Engineer: The target is a LexA repressor DNA-binding domain-containing protein from Streptomyces, and the binder is an antibody Fv.

Target: MRDLTDRQRRILAAIRSHIAKTGDAPTVREIGAAVGLSSSSSVLYQLRQPEEAGILTRSRYRTWSVRWA

Starting design: VH: EVQLVESGAEVKKPGASVKVSCKASGYTSTYGTTHWVRQAPGQRLEWMGWILPKYDLTKYSQKFQDRVTITRDTSASTAYMELSSLRSEDTAIYYCARLEFRSVYTGGRRRVEETWYWGQGTLVTVSS VL: QSALTQPASVSGSPGQSITISCTGTSSDVGYGDFVSWFQQHPGKAPKLMLYDASNRASGVSSRFSGSKSGNTASLTISGLQAEDEADYYCSSQTRNETRVFGGGTKLTVL

Here is the predicted structure of the unmutated complex.
């Protein structure tokens, strides 16, 4: 499997940080704000590879979580 | 197919430390995590922590965080769990378990499959 | 950190169906659909039966099914067979990237 890009790693870090700070998984919009992507489709495009690798999944209420545990 | 082989059984005195190894063969997932789970005789499974070897990232159970250290040697495909300040209640079988995900395609649809590979378990006995 | 709540034991006769519950909190079972179920025969390592609350692991009989609502997940075994006699554990990741197991349920086939 191909390694994640720097942008994808920043997205994972932003998701983990958001959950650590708020207790809730972030929405696509919240992820975009954290990493400087203005459109939902740009964020979703970056989420595809991590999701396919199983590191990341869609949670309830259109939010995104890591699944390492 | 991943196989996990743990180091042999250990007998320890109270106050000592133990370090159990978990060697993986057939390693296929870059982002899989290695977990340590123990089971005292006749008792429930108890999660201790995990390591993600790719990034040397760890998480620990609150119960064990002050006494457990999980490490890895990526060149040997091996994870280690060290438990310090042993007590008689630490007598248990210590399992390593590898959590992996893979995409599975059936009928043109993609699904992410969860897979667990378990070591054979390492008995650690703590007695005076 | 508290174990997920499971009944201590459940019994059933061959051919019947049984259900094992697994209750946690909004921080684990209720956080997402990250519930897995493990079967453990005496002296053996656990074996994954279900993941993501309702998906069967590879090679697992269709007699095993699962569901989740709120903070409670359920494992159902239909067409009960003698080899199903084992301990069953639910497990969930938490919002804090940790994992918690249930207390375990001993299934007896009478």
């Amino acid at each position: 499997m191909r390694d994640l890009t720097d942008r994808q790693r920043r997205i994972l870090a932003a998701i983990r940080s958001h959950i650590a700070k708020t207790g809730d998984a972030p929405t696509v919009r919240e992820i975009g704000a954290a990493v400087g992507l203005s459109s939902s489709s740009s964020v979703l495009y970056q989420l595809r590879q991590p999701e396919e690798a199983g590191i990341l999944t869609r949670s309830r209420y259109r939010t995104w979580s890591v699944r390492w545990a | 197919e991943v196989q996990l082989v743990e180091s042999g059984a250990e007998v320890k005195k109270p106050g000592a430390s133990v370090k159990v190894s978990c060697k993986a063969s057939g390693y296929t997932s870059t982002y899989g995590t290695t977990h340590w789970v123990r089971q005292a005789p006749g008792q429930r499974l108890e999660w201790m922590g995990w390591i993600l070897p790719k990034y040397d990232l760890t998480k620990y159970s609150q119960k064990f965080q002050d006494r457990v250290t999980i490490t890895r040697d990526t060149s040997a495909s091996t994870a280690y769990m060290e438990l310090s300040s042993l007590r008689s209640e630490d007598t248990a079988i210590y399992y390593c378990a590898r959590l992996e995900f893979r995409s599975v395609y059936t009928g043109g649809r993609r699904r992410v499959e969860e897979t667990w590979y378990w070591g054979q378990g390492t008995l650690v006995t703590v007695s005076s | 950190q508290s174990a997920l709540t499971q009944p201590a034991s459940v019994s059933g006769s061959p051919g019947q169906s049984i259900t094992i519950s697994c209750t946690g909190t909004s921080s684990d079972v209720g956080y997402g659909d990250f519930v897995s179920w493990f079967q453990q025969h005496p002296g053996k390592a656990p074996k994954l039966m279900l993941y993501d609350a309702s998906n069967r692991a590879s090679g697992v009989s269709s007699r095993f099914s699962g569901s989740k609502s709120g903070n409670t997940a359920s494992l159902t075994i239909s067409g009960l067979q003698a080899e199903d006699e084992a301990d069953y554990y639910c497990s969930s990741q938490t919002r804090n990237e940790t994992r918690v197991f249930g207390g375990g349920t001993k299934l007896t086939v009478l």

How does the design sit?

Analyst: The structures and binding effects here are all model predictions, so experiments might show something different. Numbering runs sequentially along each chain. Binder residues carry HC or LC, for heavy or light chain, and all others are the target's.

Both chains close around the target's C-terminal R67, W68 and A69. HC T33, HC W50, HC L52 and HC L57 surround W68, while LC Q93 and LC R99 hydrogen-bond to the backbone of A69. HC Y31 lies against the target's N-terminus, and salt bridges reach D3, R16, D24, R60 and R67.

Engineer: What does HC L52→F do?

Analyst: Predicted affinity is about unchanged. This CDR-H2 position rests against target W68 with either side chain. HC L99 gains contact with W68 while HC L57 loses it, so the packing seems merely redistributed. The starting design remains the incumbent, the best so far.

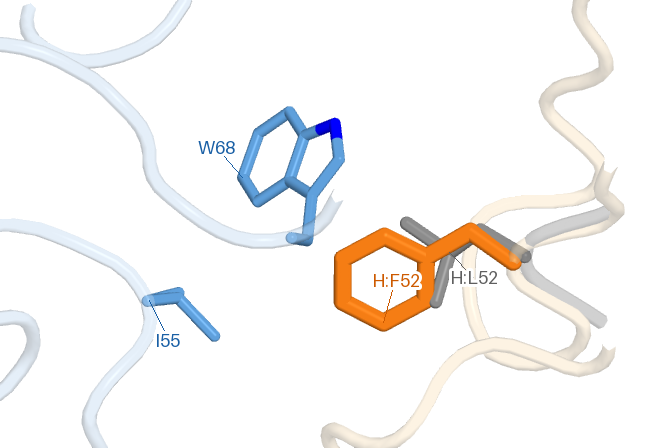
HC L52→F beside target I55 and W68, with the old side chain gray, the new one orange and target residues blue. Throughout, dashed lines are the polar contacts of just the one model drawn; a bond that most other predictions lack is treated as absent in the text.

Engineer: What about LC Q93→L?

Analyst: This mutant is predicted to bind worse. The CDR-L3 glutamine hydrogen-bonds to the backbone of target V66 and A69 and touches R67. Leucine only touches A69. Its side chain cannot form hydrogen bonds, which probably explains the loss.

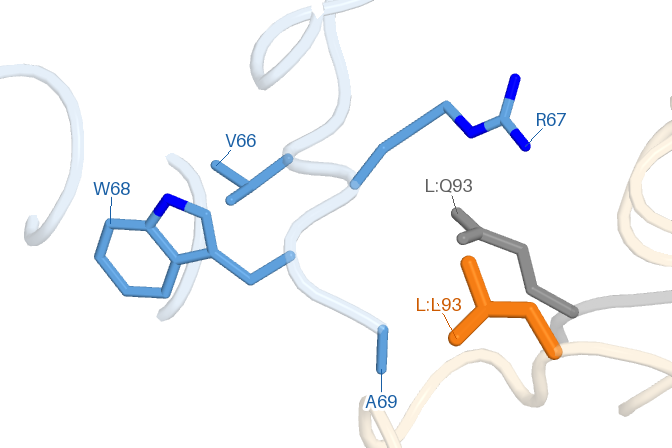
LC Q93→L with target V66, R67, W68 and A69.

Engineer: How does HC L57→W + HC L99→R fare?

Analyst: The pair is favored by the calculation and becomes the incumbent. In CDR-H2, tryptophan offers target W68 a broader surface than leucine. In CDR-H3, HC L99 only grazes the target, whereas arginine touches A69 and hydrogen-bonds to the backbone of R67, though it brings two positive charges close. LC E97 also gains a hydrogen bond to W68. This mutant alone cannot tell us which mutation helps.

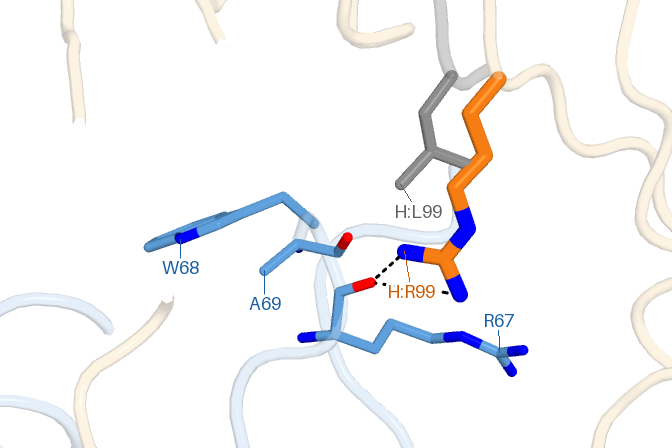
HC L99→R with target R67, W68 and A69.

Engineer: And HC L52→F on that background?

Analyst: It is predicted to bind more tightly and is carried forward. Leucine contacts only target W68, while phenylalanine now reaches I55 too. The same mutation made no difference earlier, so its value appears to depend on its neighbors, perhaps the new HC W57.

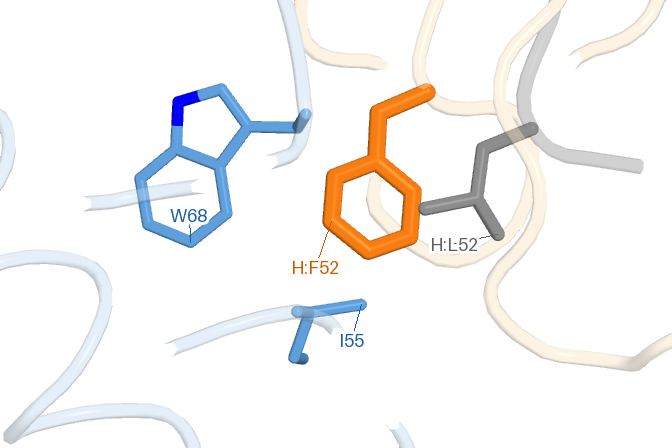
HC L52→F with target I55 and W68.

Engineer: What happens with LC R99→K?

Analyst: Predicted affinity decreases sharply. Both side chains hydrogen-bond from CDR-L3 to the backbone of target A69, so the local contacts don't explain the drop. Elsewhere, the light chain gains contacts while the heavy chain loses some with A13, R16 and E51. Arginine's broad, flat tip may support a better overall fit.

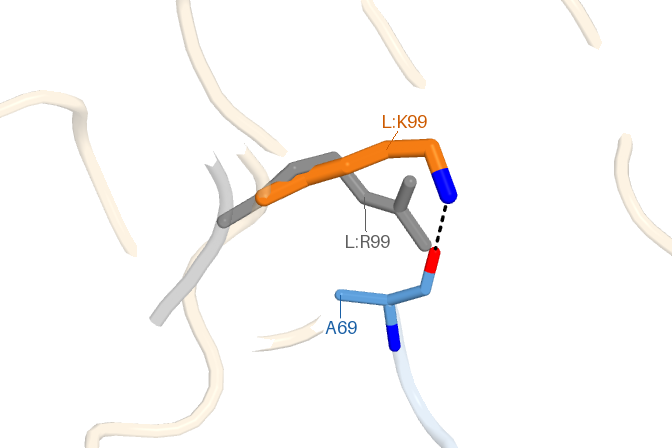
LC R99→K with target A69.

Engineer: How about HC Y31→H?

Analyst: The calculation disfavors it. In the incumbent, this CDR-H1 tyrosine lies against target M1, L4, A53 and I55 and hydrogen-bonds to the backbone of L4. The smaller histidine keeps only A53 and I55, suggesting that it covers too little of this nonpolar patch.

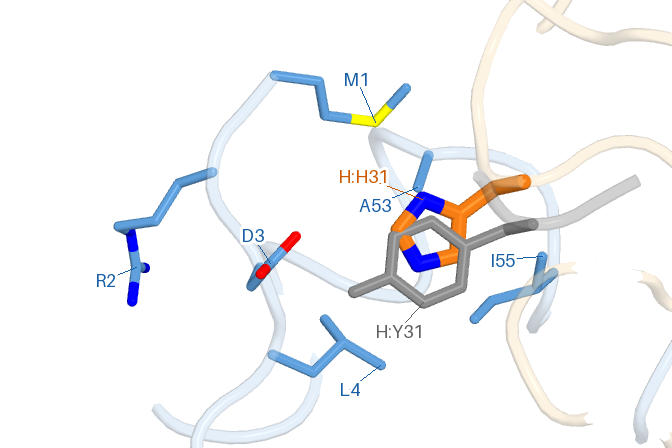
HC Y31→H with target M1, L4, A53 and I55.

Engineer: And HC Y31→K?

Analyst: That mutant is predicted to bind much more weakly. Lysine touches target M1 and A53 but gives up L4 and I55, and HC W57 loses L12 and A13. A flexible, charged side chain is probably a poor match for the patch.

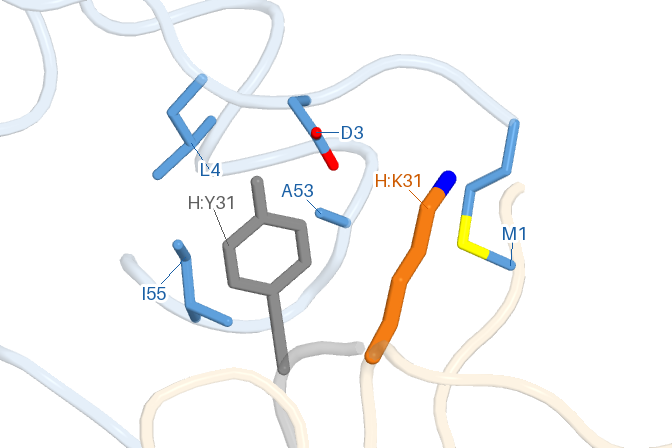
HC Y31→K with target M1, L4, A53 and I55.

Engineer: What does HC R99→L do?

Analyst: Predicted affinity increases, making this reversion the incumbent. Arginine's hydrogen bond to the backbone of target R67 goes, but so does the close approach of like charges. Leucine settles against W68, and HC H35 gains a hydrogen bond to that residue's backbone. Relief of repulsion plausibly outweighs the losses, which include HC F52's contact with I55. This also suggests that HC L57→W drove the earlier pair's gain.

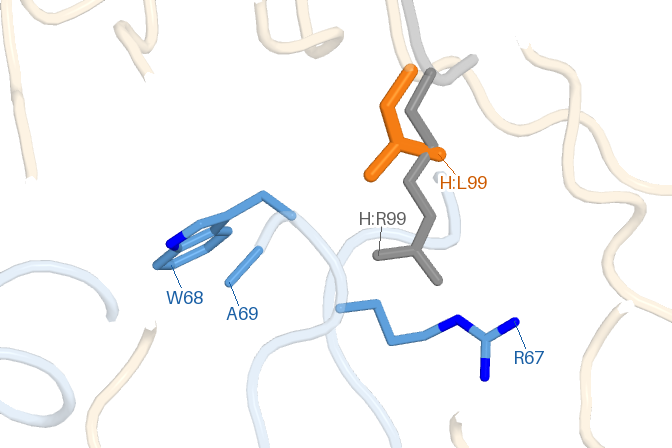
HC R99→L with target R67, W68 and A69.

Engineer: What about LC N96→P?

Analyst: It is predicted to bind worse. The asparagine only brushes target I19 and G23, and proline makes no lasting contact, so direct interactions explain little. Proline restricts the backbone and may reshape CDR-L3, shifting the whole fit. Across the interface, HC Y31 trades M1 and L4 for Q8 and A53.

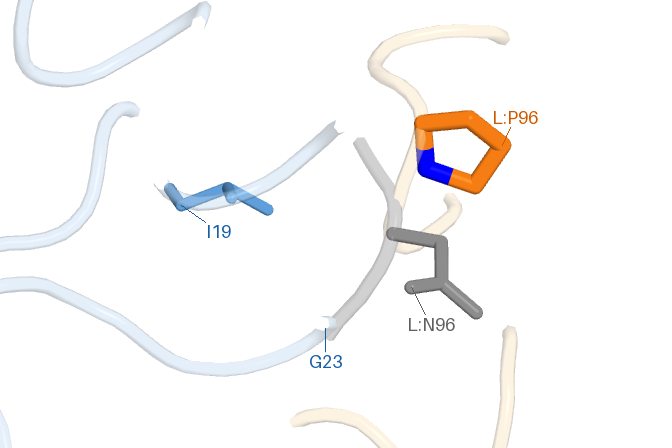
LC N96→P with target I19 and G23.

Engineer: How does HC Y31→Q compare?

Analyst: The calculation has no clear preference, so the incumbent stays. Glutamine loses target M1 and the backbone hydrogen bond, yet lies against L4, A53 and I55. Unlike histidine and lysine, it keeps L4, which suggests that packing there matters more than the hydrogen bond or an aromatic ring.

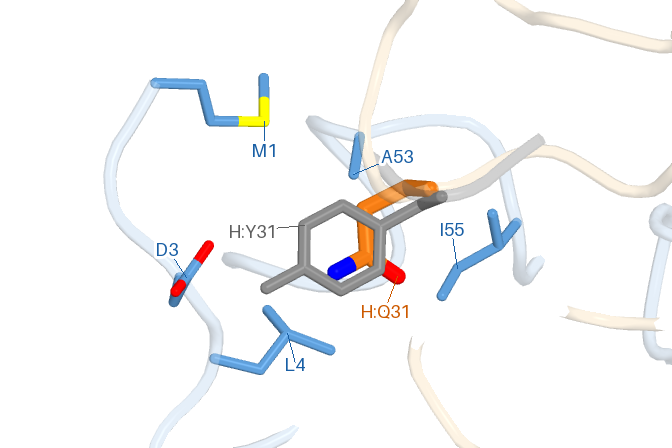
HC Y31→Q with target M1, L4, A53 and I55.

Engineer: What happens with HC Y55→D?

Analyst: It is strongly disfavored by the calculation. The CDR-H2 tyrosine rests against target R9. Aspartate might seem a natural partner for arginine, but the mutant cannot be placed reliably on the target, so its contacts are unknown. The site may need the ring's reach and flat surface more than an opposite charge.

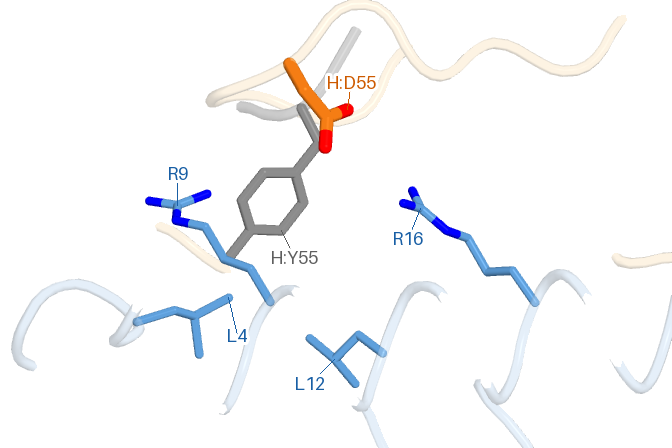
HC Y55→D with target L4, R9, L12 and R16.

Engineer: And HC R110→E?

Analyst: Predicted affinity decreases. The CDR-H3 arginine lies along target E51 and E52 and hydrogen-bonds to the backbone of E51. Glutamate keeps only the E52 contact, placing one negative charge beside another. Repulsion and the lost hydrogen bond are the likely costs.

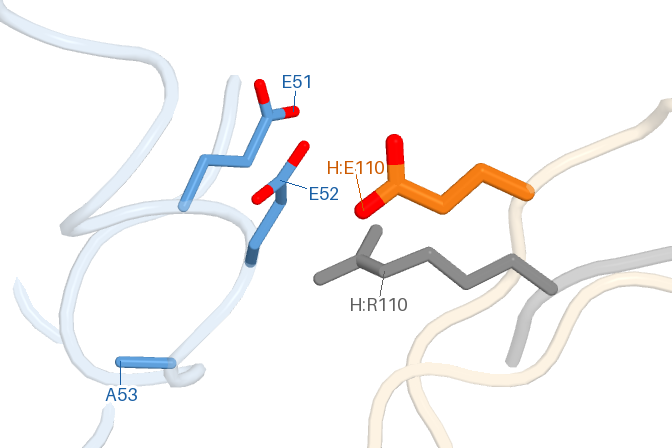
HC R110→E with target E51, E52 and A53.

Engineer: What does HC Y31→R do?

Analyst: This mutant is predicted to bind far worse. Arginine keeps target M1 and finds a hydrogen bond to the backbone of R2, but leaves L4 and I55. As with lysine, a positive side chain seems unable to settle on those hydrophobic residues.

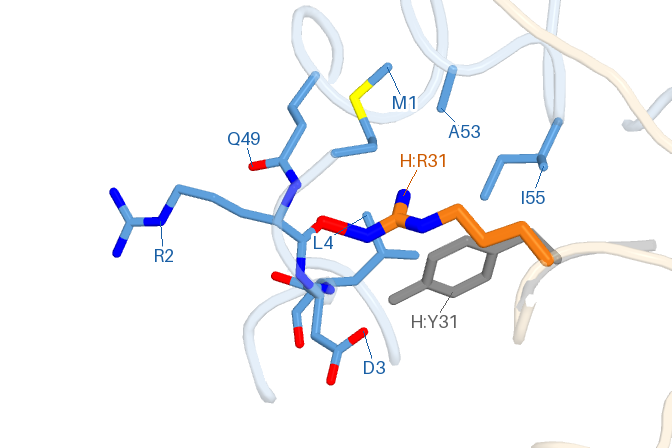
HC Y31→R with target M1, R2, L4 and I55.

Engineer: How does LC R95→S + LC E97→D fare?

Analyst: Predicted affinity decreases greatly. In CDR-L3, LC R95 forms a salt bridge with target D24. LC E97 forms another with R16, touches I19 and hydrogen-bonds to W68. Both replacements hardly reach the target: serine has no charge, and aspartate keeps its charge but is one carbon shorter. Losing both bridges probably matters, though the two effects cannot be separated.

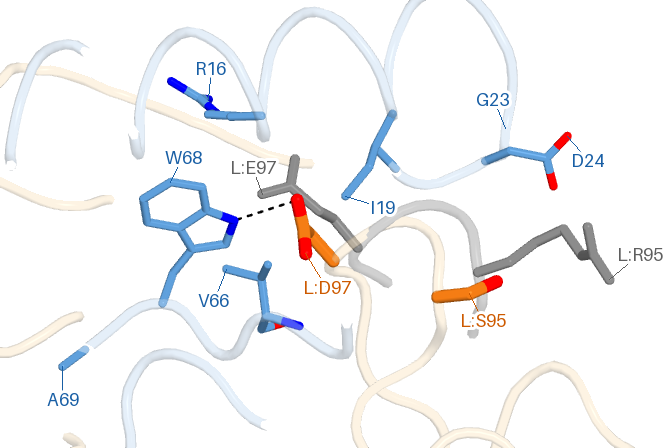
LC R95→S + LC E97→D with target R16, I19, D24 and W68.

Engineer: What about HC F101→V + LC Y31→P?

Analyst: The pair is predicted to bind much more weakly. In CDR-H3, phenylalanine spans target G54 and R67, while valine reaches only G54. In CDR-L1, tyrosine skims A25 and S65, and proline has no stable contact. HC W57 also loses L12 and A13. Reduced packing, an altered loop or both could be responsible.

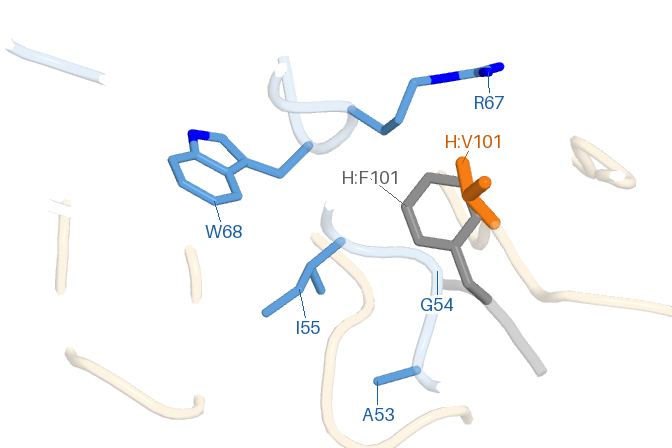
HC F101→V with target G54, I55, R67 and W68.

Engineer: Which design comes out best overall?

Analyst: The one carrying HC L52→F + HC L57→W, with HC L99 restored. It is predicted to bind far better than the start, and its interface is modelled with confidence.

Final design: VH: EVQLVESGAEVKKPGASVKVSCKASGYTSTYGTTHWVRQAPGQRLEWMGWIFPKYDWTKYSQKFQDRVTITRDTSASTAYMELSSLRSEDTAIYYCARLEFRSVYTGGRRRVEETWYWGQGTLVTVSS VL: QSALTQPASVSGSPGQSITISCTGTSSDVGYGDFVSWFQQHPGKAPKLMLYDASNRASGVSSRFSGSKSGNTASLTISGLQAEDEADYYCSSQTRNETRVFGGGTKLTVL

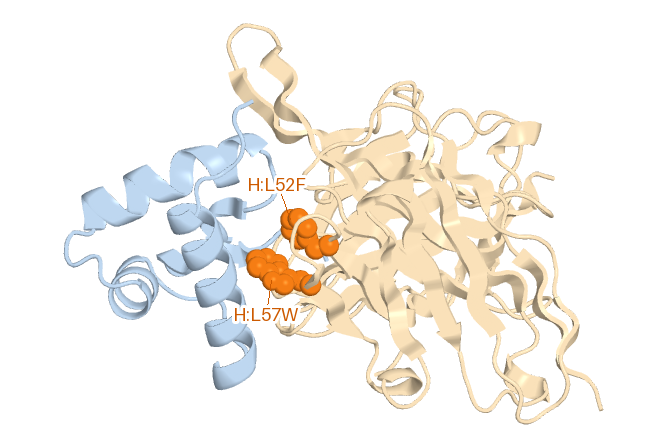
The final complex, with the target pale blue, the binder pale orange, and HC F52 and HC W57 as orange spheres.

Engineer: What does this target want from a binder?

Analyst: The predictions favor an aromatic enclosure for target W68, built from HC W50, HC F52 and HC W57, with the last also reaching L12, A13 and R16. Nearby, neutral HC L99 is preferred to an arginine beside target R67. The target's C-terminal backbone is met by polar side chains: HC T33, HC H35, LC Q93 and LC R99. Leucine is disfavored at LC 93, and even lysine at LC 99.

Around that center, the predictions favor tyrosine or glutamine at HC 31 to cover target L4 and I55, tyrosine at HC 55 against R9, and arginine at HC 110 beside E51 and E52. Paired mutations give less direct support for the long, charged LC R95 and LC E97 and the bulky HC F101. The calculation argues against positive charge at HC 31, acidic residues at HC 55 or HC 110, shortening both CDR-L3 salt-bridge partners, and proline at LC 96.